# Notebook: a nanobody against an HMA domain-containing protein

The target is an HMA domain-containing protein from Poaceae, the grass family; the binder is a nanobody. Residues are numbered sequentially along each chain.

Target: MDYRQFYCMTLRMSIDCNGCYQKIRRALLQMQELESHLIDRKHGRVSVWGAFSPQDVAIKIRKRTNRRVEILELREAAGPGGGDEQGAGGGQMPPN

Starting binder: EVQLVESGGGLVQAGGSLRLSCVASGITVSDHFMAWYRQPPGNERDWVATIPDKRGFYADSVKGRFTVSRDNAKNTLYLQMNSLEPEDTATYYCWDFLEDIWGQGTLVTVSS

Structure prediction before any mutation:
Amino acid sequence: MDYRQFYCMTLRMSIDCNGCYQKIRRALLQMQELESHLIDRKHGRVSVWGAFSPQDVAIKIRKRTNRRVEILELREAAGPGGGDEQGAGGGQMPPN
Amino acid sequence: EVQLVESGGGLVQAGGSLRLSCVASGITVSDHFMAWYRQPPGNERDWVATIPDKRGFYADSVKGRFTVSRDNAKNTLYLQMNSLEPEDTATYYCWDFLEDIWGQGTLVTVSS
Repeated sequence: MDYRQFYCMTLRMSIDCNGCYQKIRRALLQMQELESHLIDRKHGRVSVWGAFSPQDVAIKIRKRTNRRVEILELREAAGPGGGDEQGAGGGQMPPN
Repeated sequence: EVQLVESGGGLVQAGGSLRLSCVASGITVSDHFMAWYRQPPGNERDWVATIPDKRGFYADSVKGRFTVSRDNAKNTLYLQMNSLEPEDTATYYCWDFLEDIWGQGTLVTVSS
């Protein structure tokens, strides 16, 4: 079983037309390391989730879309295929 | 201010069902990755389910029994829990990945 760390990463990207949206969507769907994604056109955000190297994924997205990419947030997250030990839902937990 | 409020927990016998709700304010739930986690008594937090867009993804221990979903009109995330087992006893929390905000939790107790 692959024990790689899952991340959720949110990028700022310009998404000002349907053609831009579809180009970004197609690029993300070709990236096997991404378990899923969410494109928020209204706010110009692309969130990706999977077991990946964040810098490598950000670079790949920039290269495949030929668009500027800014990392807004990066968080450890749990996902499928990890062990049943605590996945790294990194953020602040409720107090003990 | 972003707030998440869980509800729907309670005491249920093994084999029973519950539906948990997470009502959000300050965000639109359809624009964010949302997840359910649970913390069994005396144990660490465990991942339960994530809904990145329309499809839910689940921990192996709950797959086939739990379903995560959204109601965008009510700005609410749901966790439908069926065929409950004593091992599902925990405080259940919803989490917004982008804001890194948790709710206060709702306790589910499954008796044998």

Every structure and verdict below is a structure prediction model's opinion of the interface, computed and never measured at the bench.

## Isoleucine in place of Thr50, asparagine in place of Phe57

The way I see it, isoleucine in place of Thr50 with asparagine in place of Phe57 is a plain loss for predicted binding. Both positions are in CDR2. Thr50 touches the target's Trp49, and Ile50 still does. Phe57 lies against the target's Ser36, Trp49 and Pro80, while Asn57 keeps only Trp49. Elsewhere, the binder's Phe33 loses Leu38 and its Pro52 loses Trp49. The smaller, polar side chain at 57 probably covers this surface less well. The incumbent stays.

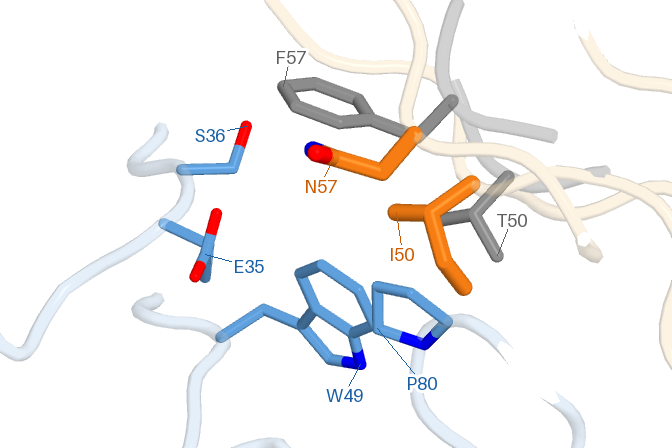
Close-up of asparagine in place of Phe57 and isoleucine in place of Thr50, new side chains orange and old ones gray, with the target's Glu35, Ser36, Trp49 and Pro80 in blue. Here and below, any dashes link polar atoms that lie close in one sampled model; a bond that most other predictions lack is treated as absent in the text.

## Phenylalanine in place of Pro52, glutamate in place of Asp100

Think of phenylalanine in place of Pro52 plus glutamate in place of Asp100 as a severe predicted downgrade to binding. In the incumbent, Pro52 (CDR2) rests on the target's Ser36 and Trp49, and Asp100 (CDR3) forms a salt bridge with the target's Arg75 while also touching Gly91. The model finds no reliable placement for the variant, so its new contacts can't be read. Glu100 keeps the negative charge, so charge alone evidently doesn't save the pair. The incumbent stays.

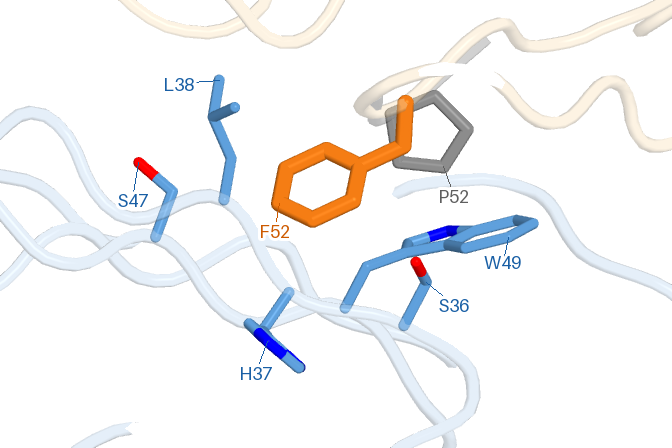
Close-up of phenylalanine in place of Pro52, laid onto the earlier design's pose, with the target's Ser36, His37, Leu38, Ser47 and Trp49.

## Glutamate in place of Asp31, asparagine in place of Phe97

Logged glutamate in place of Asp31 and asparagine in place of Phe97. Predicted affinity for the target: much worsened. Asp31 (CDR1) sits against the target's Asp40, a like-charged neighbor, and glutamate retains that charge. Phe97 (CDR3) covers the target's Cys8 and Ala77, and its backbone hydrogen-bonds to Arg75. Asparagine swaps an aromatic ring for a small polar group, a likely poor match for those contacts, though the two substitutions aren't separated. No dependable pose emerges, and the incumbent stands.

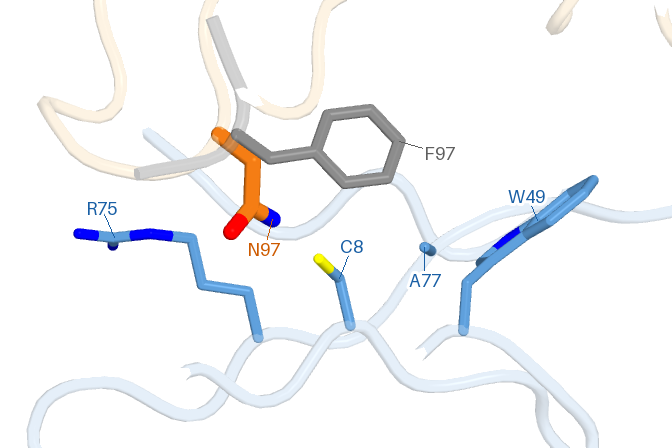
Close-up of asparagine in place of Phe97, laid onto the earlier design's pose, with the target's Cys8, Trp49, Arg75 and Ala77.

## Methionine in place of His32, valine in place of Thr50

Scored the variant with methionine in place of His32 and valine in place of Thr50; predicted verdict: strongly detrimental. His32 (CDR1) only grazes the target's Leu38 and Arg45, and Thr50 makes one contact, with Trp49. Such modest contacts don't explain so large a drop, and the model offers no trustworthy arrangement of the variant to examine. The incumbent is unchanged.

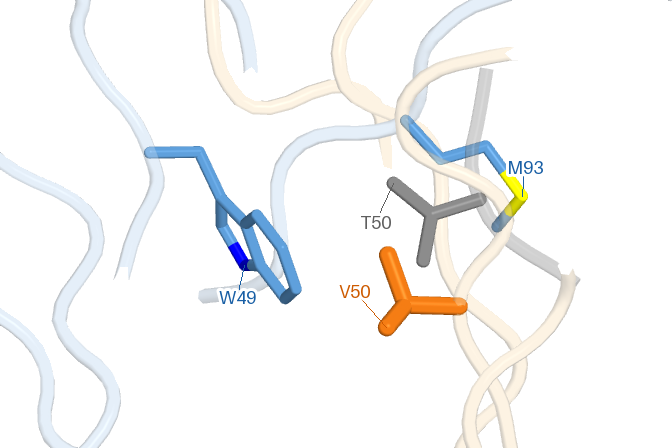
Close-up of valine in place of Thr50, with the target's Trp49 and Met93.

## Asparagine in place of Asp31, serine in place of Phe97

Introducing asparagine in place of Asp31 and serine in place of Phe97 into the binder greatly lowers its predicted affinity for the target. Asn31 removes the like charge facing the target's Asp40, yet the variant still fails to settle. Ser97 is small and polar where Phe97 covered Cys8 and Ala77, so lost hydrophobic cover is a plausible cause, not an isolated one. The incumbent stays.

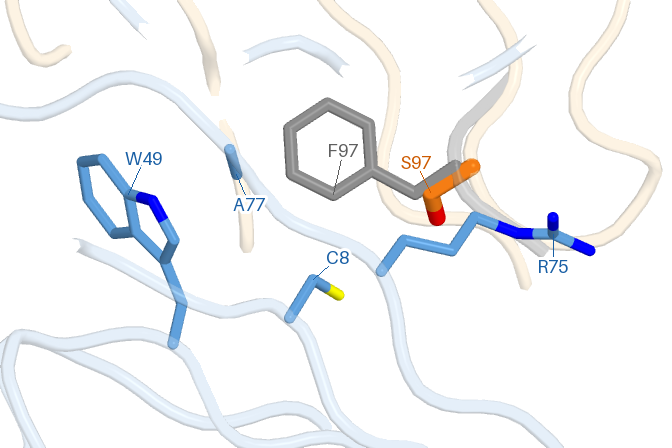
Close-up of serine in place of Phe97, laid onto the earlier design's pose, with the target's Cys8, Trp49, Arg75 and Ala77.

## Tyrosine in place of Phe57, glycine in place of Leu98

The way I see it, tyrosine in place of Phe57 with glycine in place of Leu98 is a heavy loss for predicted binding. Tyr57 keeps an aromatic ring where Phe57 met the target's Ser36, Trp49 and Pro80. Leu98 (CDR3) touches the target's Thr10, Arg45 and Glu73, and its backbone hydrogen-bonds to Arg75. Glycine has no side chain to make those three contacts, which may matter most here, but the model gives no firm pose to confirm it. The incumbent stays.

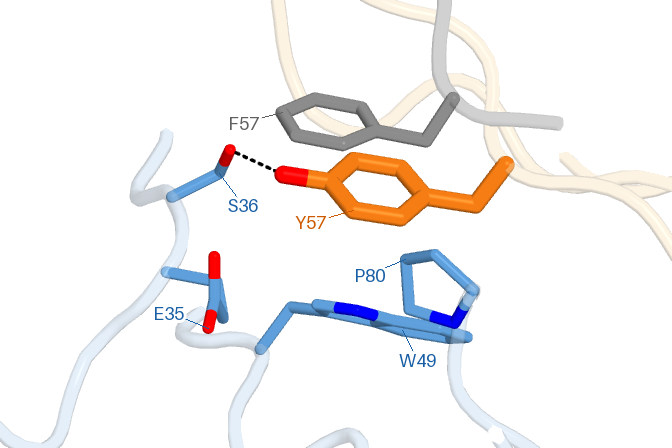
Close-up of tyrosine in place of Phe57, with the target's Glu35, Ser36, Trp49 and Pro80.

## Glutamine in place of Pro52, methionine in place of Glu99

Think of glutamine in place of Pro52 plus methionine in place of Glu99 as a large predicted downgrade to binding. Pro52 lies on the target's Ser36 and Trp49; Glu99 (CDR3) has only a marginal contact with Arg75. Methionine gives up a negative charge near that positive residue, and glutamine puts a polar chain where proline met Trp49. Either could contribute. The variant's position on the target remains unresolved, and the incumbent stands.

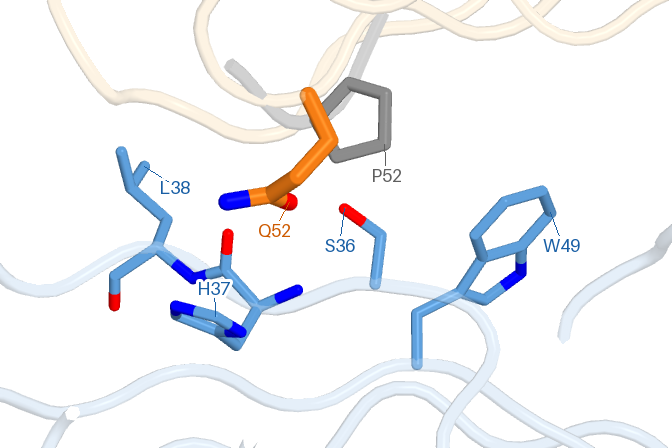
Close-up of glutamine in place of Pro52, laid onto the earlier design's pose, with the target's Ser36, His37, Leu38 and Trp49.

## Arginine in place of Asp53, tyrosine in place of Phe97

Logged arginine in place of Asp53 and tyrosine in place of Phe97. Predicted affinity for the target: sharply worsened. Asp53 (CDR2) touches the target's Leu38, and arginine reverses its charge. Tyr97 keeps the ring of Phe97 but adds a hydroxyl, which may be unwelcome beside Cys8 and Ala77. Without a credible pose, the blame can't be divided. The incumbent stays.

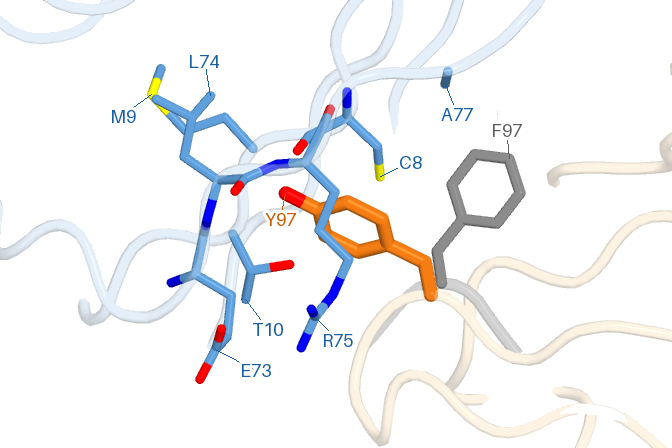
Close-up of tyrosine in place of Phe97, laid onto the earlier design's pose, with the target's Cys8, Met9, Thr10, Glu73, Leu74, Arg75 and Ala77.

## Threonine in place of Asp53, lysine in place of Phe57

Scored the variant with threonine in place of Asp53 and lysine in place of Phe57; predicted verdict: highly detrimental. Threonine removes the charge at 53, beside the target's Leu38. Lysine replaces an aromatic ring with a flexible, charged chain where Phe57 met Ser36, Trp49 and Pro80, probably a poor trade. The model can't place this variant with any assurance, so the incumbent is kept.

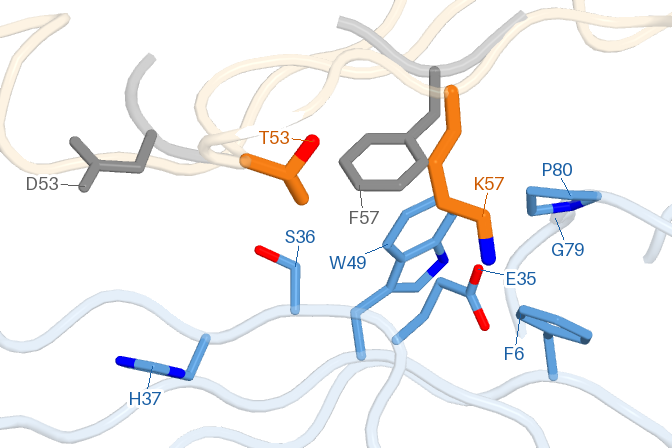
Close-up of lysine in place of Phe57 and threonine in place of Asp53, laid onto the earlier design's pose, with the target's Phe6, Glu35, Ser36, His37, Trp49, Gly79 and Pro80.

## Isoleucine in place of Leu98, glutamate in place of Asp100

Introducing isoleucine in place of Leu98 and glutamate in place of Asp100 into the binder is predicted to lower its affinity for the target severely. Both are conservative: isoleucine is as hydrophobic as Leu98, and glutamate preserves the charge that pairs with the target's Arg75. The altered side-chain shapes may not suit this part of CDR3, but the contacts don't settle it, as the modelled pose is unreliable. The incumbent stays.

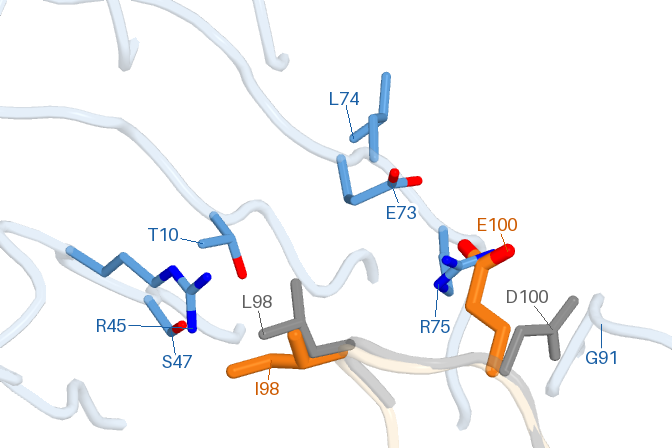
Close-up of isoleucine in place of Leu98 and glutamate in place of Asp100, laid onto the earlier design's pose, with the target's Thr10, Arg45, Ser47, Glu73, Leu74, Arg75 and Gly91.

## Glutamine in place of Phe57, phenylalanine in place of Leu98

The way I see it, glutamine in place of Phe57 with phenylalanine in place of Leu98 is a major loss for predicted binding. Glutamine takes away the ring that met the target's Trp49 and Pro80. Phenylalanine is bulkier than Leu98, which sits among Thr10, Arg45 and Glu73, and may not fit there. No pose is secure enough to apportion the damage. The incumbent stays.

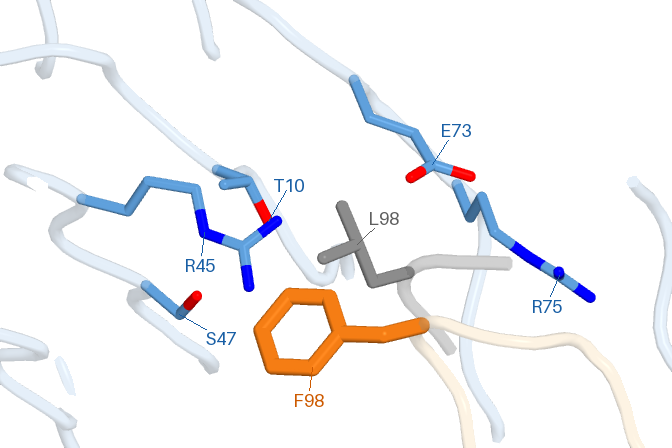
Close-up of phenylalanine in place of Leu98, with the target's Thr10, Arg45, Ser47, Glu73 and Arg75.

## Leucine in place of His32, tyrosine in place of Leu98

Think of leucine in place of His32 plus tyrosine in place of Leu98 as a drastic predicted downgrade to binding. His32 has only slight contact with the target's Leu38 and Arg45, so little contact is at stake there. Tyrosine is larger and more polar than Leu98, a more likely source of trouble, though unproven in this pair. The variant's placement is too uncertain to read, and the incumbent remains.

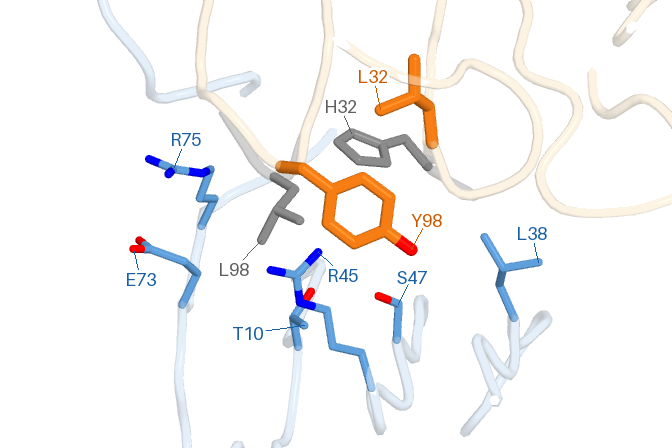
Close-up of tyrosine in place of Leu98 and leucine in place of His32, laid onto the earlier design's pose, with the target's Thr10, Leu38, Arg45, Ser47, Glu73 and Arg75.

## Aspartate in place of Phe57, serine in place of Phe97

Logged aspartate in place of Phe57 and serine in place of Phe97. Predicted affinity for the target: far worse. Two aromatic side chains go at once: one from the Ser36, Trp49 and Pro80 surface, the other from Cys8 and Ala77. Their small, polar replacements probably can't restore that cover. The model reaches no convincing bound arrangement, and the incumbent stays.

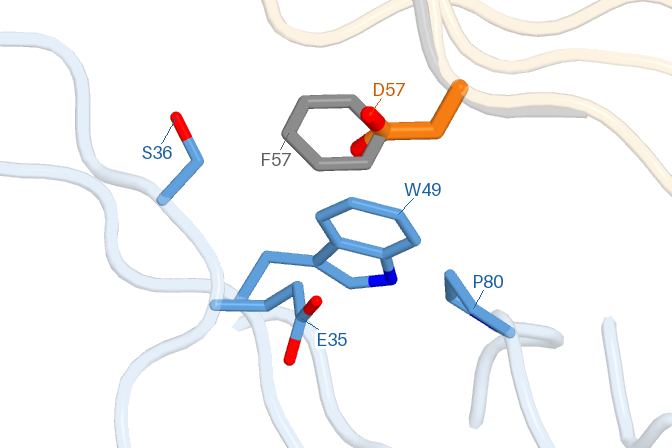
Close-up of aspartate in place of Phe57, laid onto the earlier design's pose, with the target's Glu35, Ser36, Trp49 and Pro80.

## Glycine in place of Ser30, tyrosine in place of Leu98

Scored the variant with glycine in place of Ser30 and tyrosine in place of Leu98; predicted verdict: deeply detrimental. Ser30 (CDR1) brushes the target's Leu38 and little else. Tyr98 again puts a larger, more polar side chain where Leu98 met Thr10, Arg45 and Glu73, which is the likelier problem. Still, the pose is indistinct and the substitutions came together. The incumbent stays.

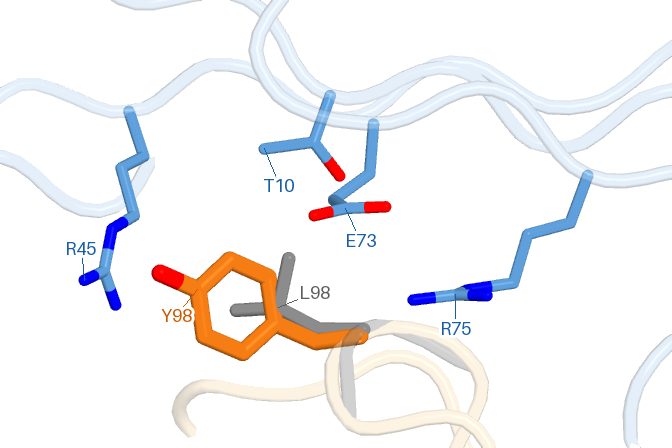
Close-up of tyrosine in place of Leu98, laid onto the earlier design's pose, with the target's Thr10, Arg45, Glu73 and Arg75.

## Asparagine in place of Trp95, glutamine in place of Asp100

Introducing asparagine in place of Trp95 and glutamine in place of Asp100 into the binder roughly keeps its predicted affinity for the target. Trp95 (CDR3) touches the target's Arg75 and Gly89; Asn95 has no lasting contact. Gln100 loses the salt bridge and only skims Arg75. The binder shifts, however: its Arg55 gains a salt bridge with the target's Glu35, and its Phe57 reaches Phe6. These gains may offset the losses. With no improvement, the incumbent stays.

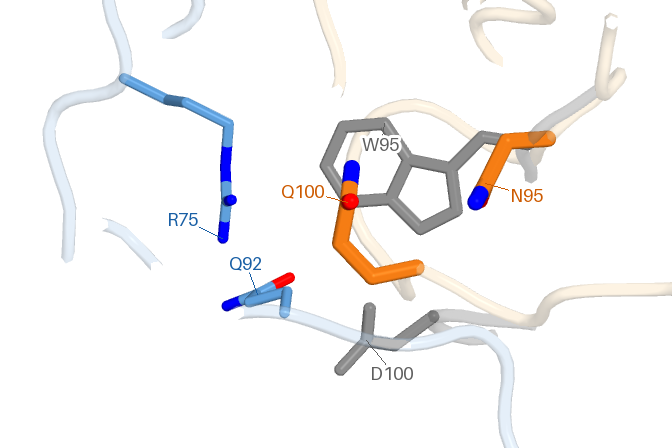
Close-up of glutamine in place of Asp100 and asparagine in place of Trp95, the old binder laid onto the new pose, with the target's Arg75 and Gln92.

## Tryptophan in place of Thr50, tyrosine in place of Phe57

The way I see it, tryptophan in place of Thr50 with tyrosine in place of Phe57 is a clear gain for predicted binding. Thr50 met only the target's Trp49; Trp50 meets Cys8, Trp49 and Pro94. Tyr57 holds Trp49 and Pro80 but gives up Ser36. The pose shifts, with the binder's Phe97 gaining Glu73 and its Phe33 losing His37. The large aromatic surface at 50 is a likely contributor, though the pair is untested apart. Trp50 and Tyr57 carry forward in the new incumbent.

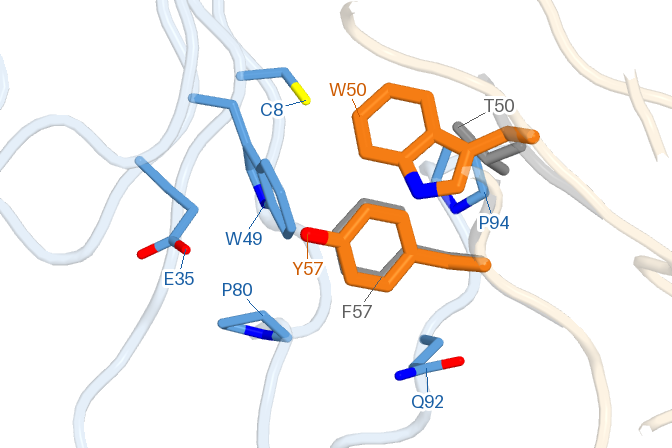
Close-up of tyrosine in place of Phe57 and tryptophan in place of Thr50, the old binder laid onto the new pose, with the target's Cys8, Glu35, Trp49, Pro80, Gln92 and Pro94.

## Threonine in place of Asp31, asparagine in place of Phe97

Think of threonine in place of Asp31 plus asparagine in place of Phe97 as a very large predicted downgrade to binding. Threonine removes the like charge near the target's Asp40. In this incumbent Phe97 covers Cys8, Met9, Glu73 and Arg75, and a small polar asparagine probably can't do the same. The model again loses its grip on the pose, so the split is unknown. The incumbent, with Trp50 and Tyr57, stays.

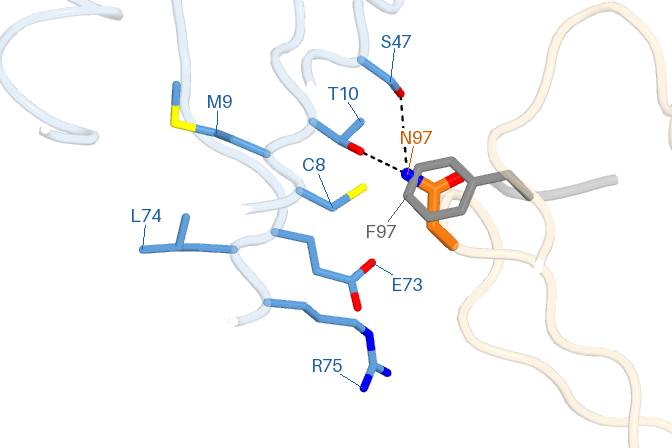
Close-up of asparagine in place of Phe97, with the target's Cys8, Met9, Thr10, Ser47, Glu73, Leu74 and Arg75.

## Glutamate in place of Asp53, asparagine in place of Asp100

Logged glutamate in place of Asp53 and asparagine in place of Asp100. Predicted affinity for the target: clearly improved. Asp53 has slight contact with the target's Ser36, His37 and Leu38; the longer Glu53 rests on Leu38, and its side chain hydrogen-bonds to the backbone of His37. Asn100 exchanges the salt bridge with Arg75 for a hydrogen bond to the same residue. The extra reach at 53 may help, but the two effects aren't separated. Both substitutions join the incumbent.

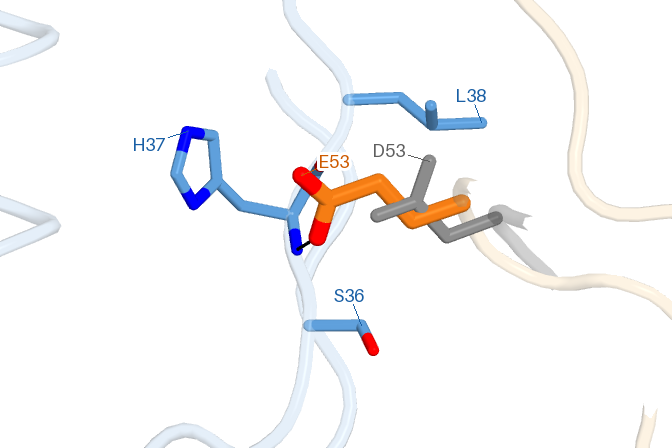
Close-up of glutamate in place of Asp53, with the target's Ser36, His37 and Leu38.

## The final design

The last incumbent is the best design overall, carrying Trp50, Glu53, Tyr57 and Asn100. It is predicted to bind far better than the start, with a modelled interface of only moderate confidence.

Final binder: EVQLVESGGGLVQAGGSLRLSCVASGITVSDHFMAWYRQPPGNERDWVAWIPEKRGYYADSVKGRFTVSRDNAKNTLYLQMNSLEPEDTATYYCWDFLENIWGQGTLVTVSS

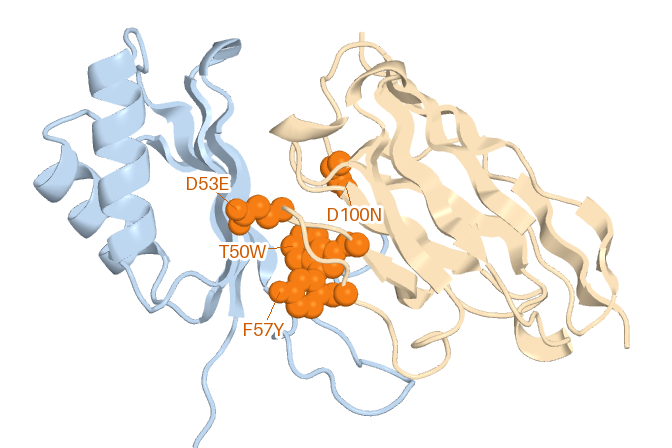
The whole final complex, target pale blue and binder pale orange, with the side chains that differ from the start as orange spheres.

## What this target wants from a binder

The predictions favor aromatic cover in CDR2. Position 50 does best as tryptophan, over the target's Cys8, Trp49, Gly91 and Met93; isoleucine and valine appear only in losing pairs. Position 57 favors an aromatic ring against Trp49 and Pro80. Tyrosine succeeds beside Trp50 but fails beside Gly98, so its partner matters; asparagine, glutamine, lysine and aspartate all sit in losing pairs.

At 53, the predictions favor a negatively charged side chain long enough to reach His37 and Leu38, and they disfavor arginine and threonine. Pro52, against Ser36 and Trp49, is best kept.

In CDR3, Phe97 and Leu98 look least tolerant. Every replacement tried at either is in a heavily losing pair, including tyrosine at 97 and isoleucine at 98, though none was tested alone. At 100, facing Arg75, asparagine is favored; glutamate fares badly in both its pairs despite its charge, and glutamine came out neutral alongside Asn95. That same neutral result hints that Trp95 may be less essential than its contacts suggest.

Position 31 remains open: its changes always came with a change at Phe97, so the cost of its like charge near Asp40 is unknown. Overall, the predictions favor keeping the hydrophobic core of CDR3, building aromatic surface in CDR2, and avoiding small or polar side chains where rings meet the target.